The target is a PLAT domain-containing protein from Streptomyces.

Target sequence: MADNGSARLAAGAVTFVTANEDRDHDTGINISVRTPDGVEAASISVPFGQFKDGTTAGPYPLDVLTETTKDGLSNGTATVTIHPNGDDTWRFDMRLRLRFTDNTHLSVSAENIELNDDRNTTQISLGGPPN

Starting minibinder sequence: DREDEILAYIESMFSMPFEEALRAQKDLLIEMLKDGIVGEKSFNKLLSKIKNAKTDEDAIKIMNILLVFVESFFEFKRRKELNQ

All structures and effects described here come from computation, and none was measured in an experiment.

What does E75D+F76E do to the starting binder, in which E75 forms salt bridges with the target's R95 and R97, and F76 rests against target V17? The pair is expected to enhance affinity greatly, and this variant becomes the incumbent, the best design so far and the basis for further edits. D75 keeps the bridge to R97, E76 takes over R95, and binder K80 gains a hydrogen bond to target T56. Giving each arginine its own acidic partner is a plausible reason for the gain.

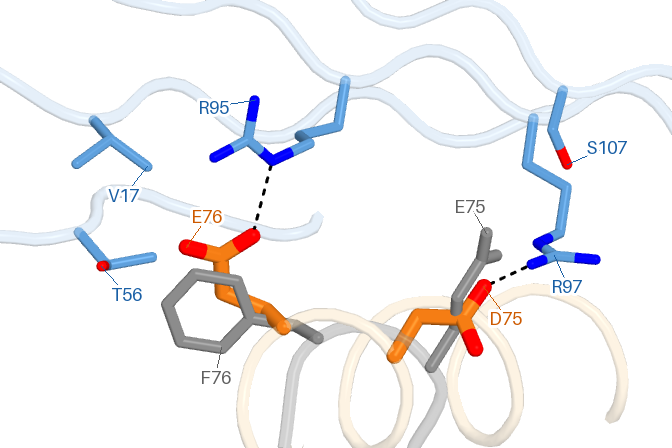
E75D+F76E near target V17, T56, R95 and R97, with old side chains in gray, new ones in orange and target residues in blue. Dashes in these pictures mark polar contacts in a single prediction; the text counts only contacts that most of the models share.

How does V68S+E76D fare, given that binder V68 lies against the target's G12, A13, R97 and R99, while E76 pairs with target R95? Predicted binding is sharply reduced. The variant cannot be placed reliably on the target, so its contacts are unknown. Losing a nonpolar contact at 68 could be responsible, as could shortening the acid at 76.

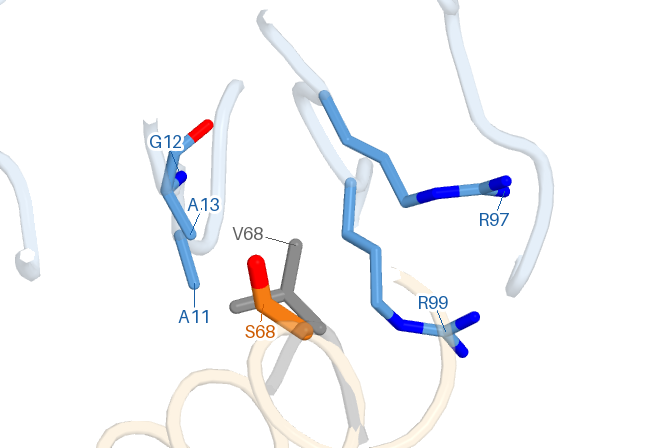
V68S laid onto the incumbent's pose, beside target A11, G12, A13, R97 and R99.

Binder S42 grazes the target's P59, Y60 and P61, and binder F69 sits against those three and A13, so what comes of S42D+F69H? The calculation strongly disfavors it. No trustworthy binding geometry emerges. A new charge and a more polar ring may suit this largely nonpolar patch poorly, though their effects cannot be separated.

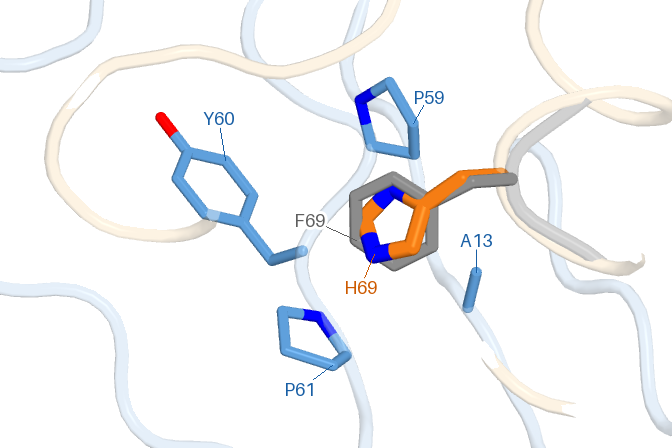
F69H superimposed on the incumbent's pose, with target A13, P59, Y60 and P61.

What about E71D+R79V, where binder E71 bridges to the target's R97 and R99, and binder R79 pairs with target E111 while lying against the like-charged target R95? This is predicted to be deleterious. D71 reaches only R97, and V79 loses the E111 bridge and hardly meets R95. Contacts also shift elsewhere, with binder F69 leaving target A13 and Y60, so the cost cannot be pinned on any one interaction.

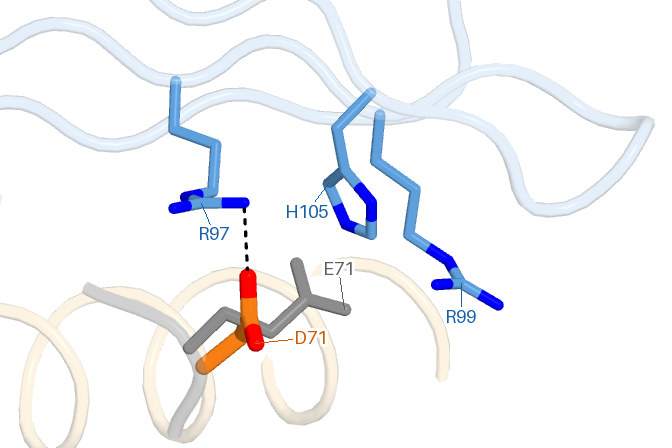
E71D beside target R97, R99 and H105.

Does K26T+K41F matter, when binder K26 has no lasting contact with the target and K41 only brushes target P47 and Q50? Predicted binding is improved, and both edits join the incumbent. F41 settles against the target's P47 and Y60, while binder K45, L46 and K49 gain contacts with target I44, P61 and D63, respectively. T26 stays out of the interface, so the aromatic ring meeting a proline and a tyrosine is the likelier cause, although it is not tested alone.

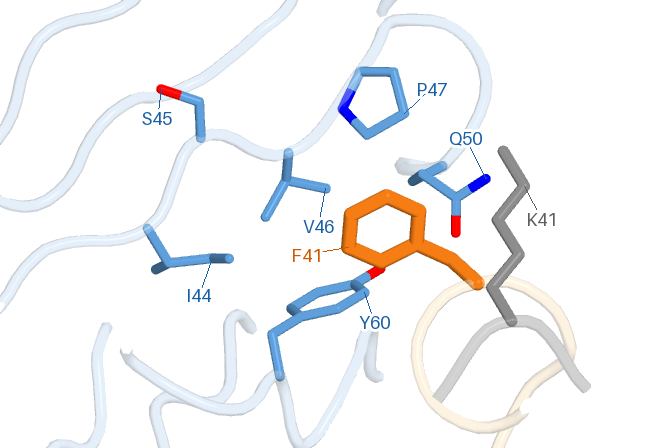
K41F among target I44, V46, P47, Q50 and Y60.

Binder S42 now hydrogen bonds to the backbone of target P59, so what is the effect of S42E? The edit is predicted to be neutral and is not kept. E42 lies against the target's Y60 and P61, and that packing may offset the lost hydrogen bond.

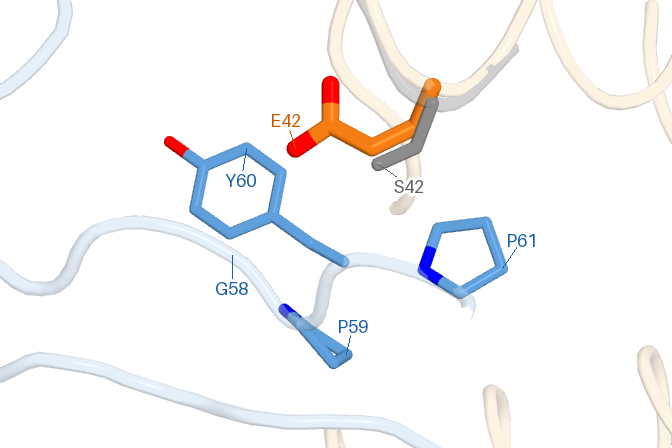
S42E next to target G58, P59, Y60 and P61.

What happens when V68L enlarges the binder valine that contacts the target's A11, G12, A13, R97 and R99? Predicted binding is essentially unchanged, and valine stays. Leucine touches the same target residues, with a few shifts in contacts elsewhere. The site seems to accept a slightly larger aliphatic side chain without rewarding it.

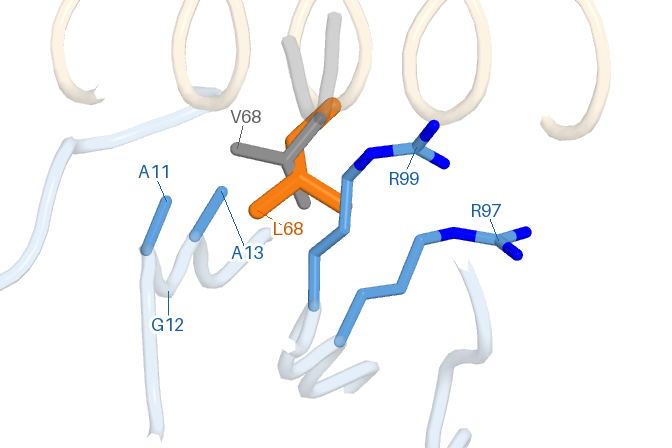
V68L against target A11, G12, A13, R97 and R99.

And V68S+F69W, which replaces that same valine along with the binder phenylalanine resting on target P59, Y60 and P61? It is expected to reduce affinity substantially. W69 keeps the phenylalanine's partners, but S68 holds on to target R99 alone. V68S has now appeared in two poor variants, which points toward lost nonpolar packing at 68, though each includes a second edit that could contribute.

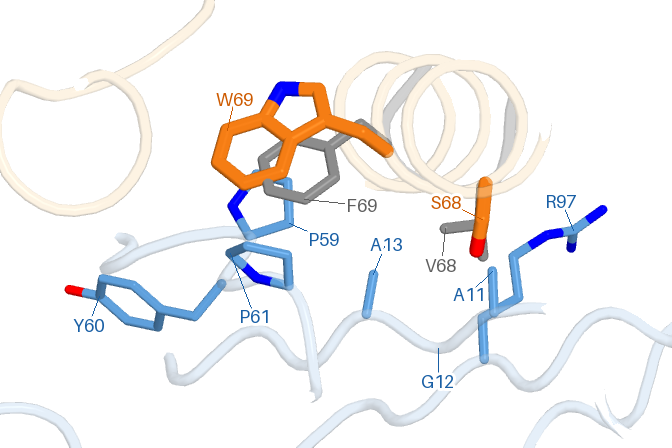
V68S+F69W with target A11, G12, A13, P59, Y60, P61 and R97.

How does the binder respond to E71F, an edit to the glutamate that forms salt bridges with target R97 and R99? The calculation shows no real preference, so the incumbent stands. F71 leans on the target's R97 and H105. Perhaps the ring's packing compensates for the missing bridges, or those bridges contribute little.

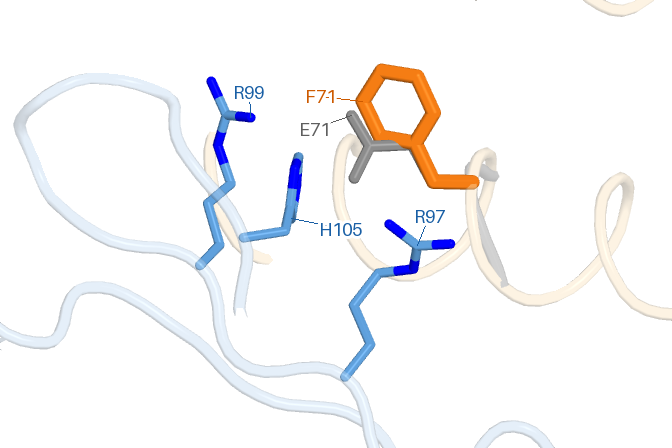
E71F alongside target R97, R99 and H105.

What follows from N64W+S72W, given that binder N64 touches target A10 and hydrogen bonds to target R99, and binder S72 touches target P59? Predicted binding is reduced. W64 contacts the target's A10, R99 and T101, and W72 spreads over target A13 to T15 and R95 to R97. Meanwhile, binder I65 loses target A11, and binder V68 loses target G12 and A13. The bulky rings may be propping their helix away from the surface.

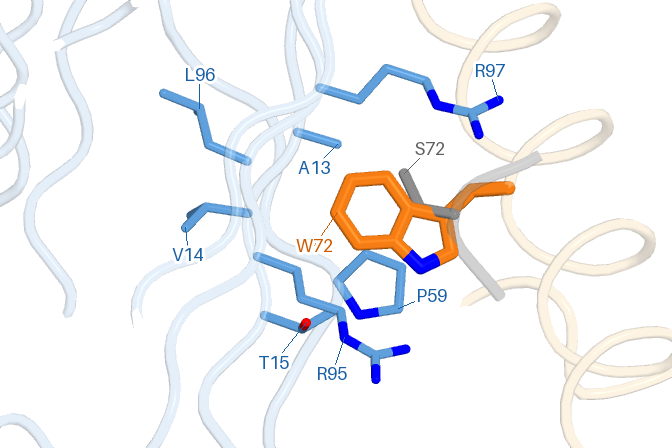
S72W amid target A13, V14, T15, P59, R95, L96 and R97.

Binder I37, in a loop, skims target P59, and binder L67 lies along target R99, so where does I37L+L67Q lead? No appreciable change in affinity is expected, and neither edit is retained. L37 makes no persistent contact. Q67 stays against R99 and adds a hydrogen bond to it, but binder N64 loses its own, so one bond may simply replace another.

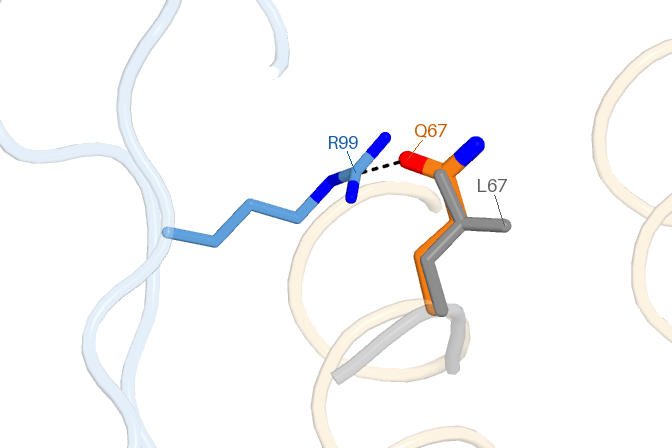
L67Q beside target R99.

What of K45F+V68W, where binder K45 touches target I44 and P61 and pairs with target D63, and binder V68 nestles between the target's A11 to A13 stretch and its R97 and R99? The combination is predicted to be strongly deleterious. F45 keeps the same neighbors but cannot form the salt bridge. W68 reaches target L98 and H105 and hydrogen bonds to the backbone of R97, while binder E71 loses its hold on that arginine. Crowding at 68, the missing charge at 45, or both may outweigh the added contacts.

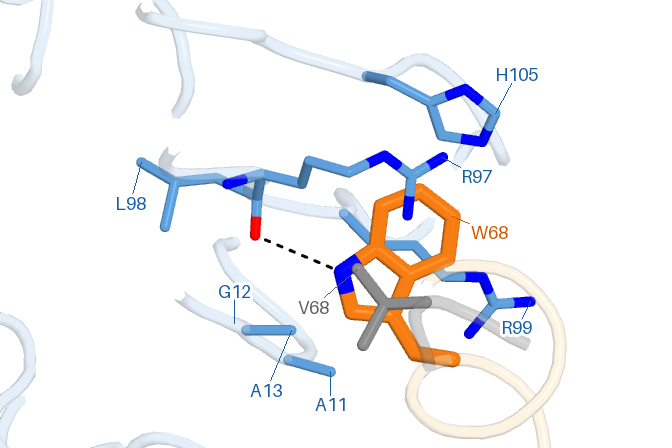
V68W among target A11, G12, A13, R97, L98, R99 and H105.

Does it matter if D75E restores the original glutamate, where the binder's aspartate now pairs with target R97? Predicted binding stays about level, and D75 remains. E75 makes the same bridge, so either acid appears to serve. This suggests that F76E supplies most of the gain in the first trial.

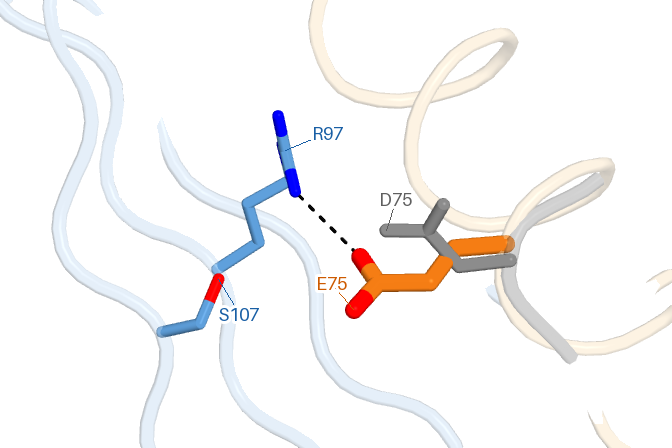
D75E near target R97 and S107.

How does S42L+L67P turn out, replacing the binder serine bonded to the backbone of target P59 and the leucine lying on target R99? It is heavily disfavored by the calculation. No dependable arrangement emerges for the complex. Position 67 is within the binder's fourth helix, which carries much of the interface, and proline disrupts helical hydrogen bonding. That makes L67P the likelier culprit, without clearing S42L.

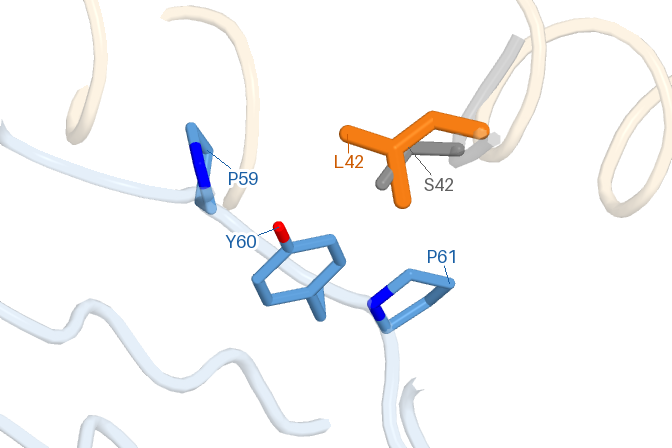
S42L overlaid on the incumbent's pose, with target P59, Y60 and P61.

What if L67D puts an acid in place of the binder leucine that rests on target R99? Predicted binding is much the same, so leucine is kept. D67 stays against R99 and forms a salt bridge with it, while binder E71 loses its own bridge to that arginine. The two acids may be competing for one partner, leaving no net gain.

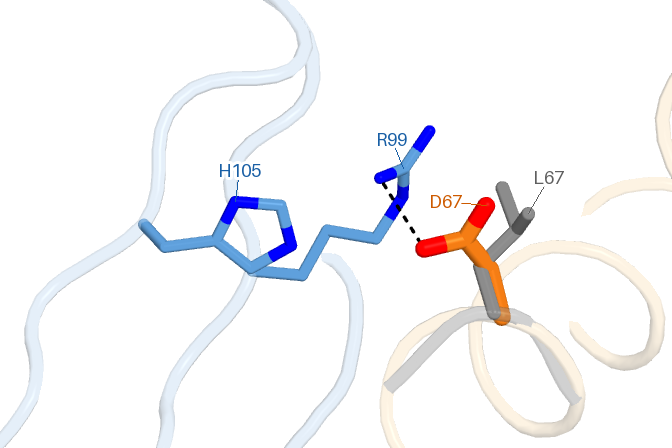
L67D beside target R99 and H105.

What does I37W+K80Y bring, with binder I37 only just reaching target P59 and binder K80 hydrogen bonding to target T56? The predicted effect is neutral, leaving the incumbent in place. W37 makes only glancing contact with the target's G58 and P59, and Y80 has no stable partner. Both positions seem peripheral, and the bond to T56 looks dispensable.

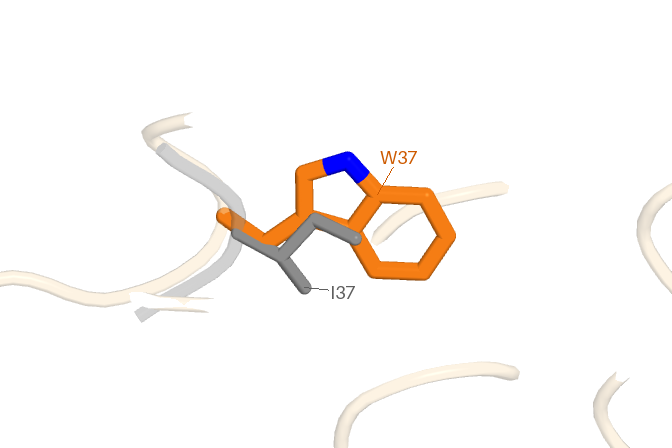
I37W, with no target residue close enough to be drawn.

What is the effect of F69V, which shrinks the binder side chain resting on target P59, Y60 and P61? It is expected to enhance affinity and is carried forward. V69 touches only P59, while binder F41 gains a contact with target I44. The smaller residue may let the neighboring helix settle more closely, but the contacts alone do not fully explain the gain.

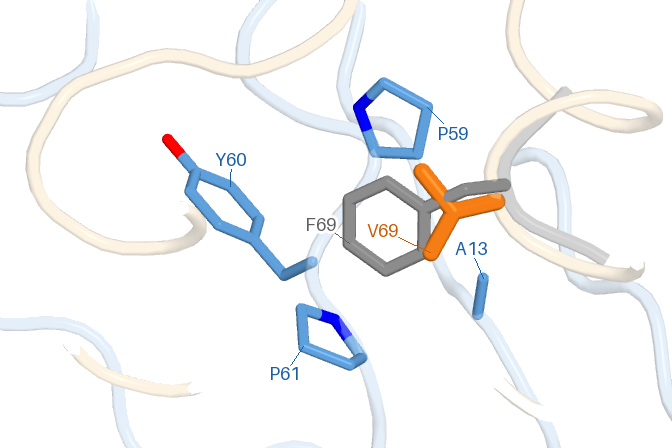
F69V with target A13, P59, Y60 and P61.

The best design overall carries K26T+K41F+F69V+E75D+F76E and is predicted to bind far better than the starting binder, with a confidently modeled interface.

Final minibinder sequence: DREDEILAYIESMFSMPFEEALRAQTDLLIEMLKDGIVGEFSFNKLLSKIKNAKTDEDAIKIMNILLVVVESFFDEKRRKELNQ

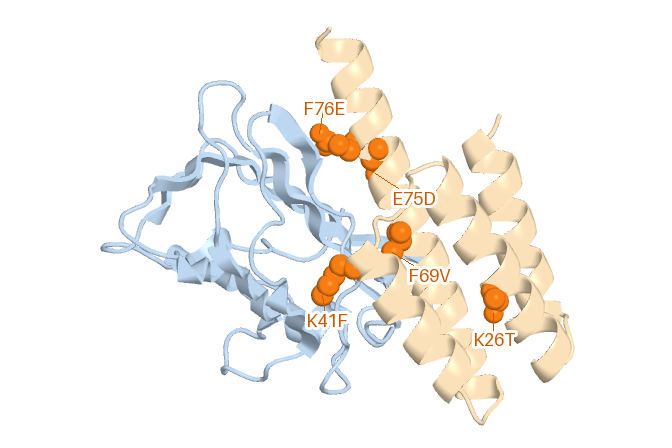
The whole final complex, with the target in pale blue, the binder in pale orange and the side chains that differ from the start as orange spheres.

The predictions favor a binder that meets this target with two helices. On the fourth helix, they favor separate acids for the target's arginines: glutamate at 76 for R95, and aspartate or glutamate at 75 for R97. Binder position 68 does best with valine or leucine against target A11 to A13, and valine is preferred to phenylalanine at 69, beside target P59. On the third helix, the favored design lays an aromatic ring at 41 against target I44, V46, P47 and Y60, and keeps lysines at 45 and 49 paired with target D63. Binder positions 42, 67 and 71 each tolerate at least one quite different side chain.

The calculation disfavors variants with serine or tryptophan at binder position 68, histidine or tryptophan at 69, tryptophans at 64 and 72 together, proline at 67, or E71D+R79V. Each of these warnings comes from paired edits, so none fixes the blame on a single residue. Overall, the predictions favor well-placed charges and snug nonpolar packing over added bulk at the center of the interface.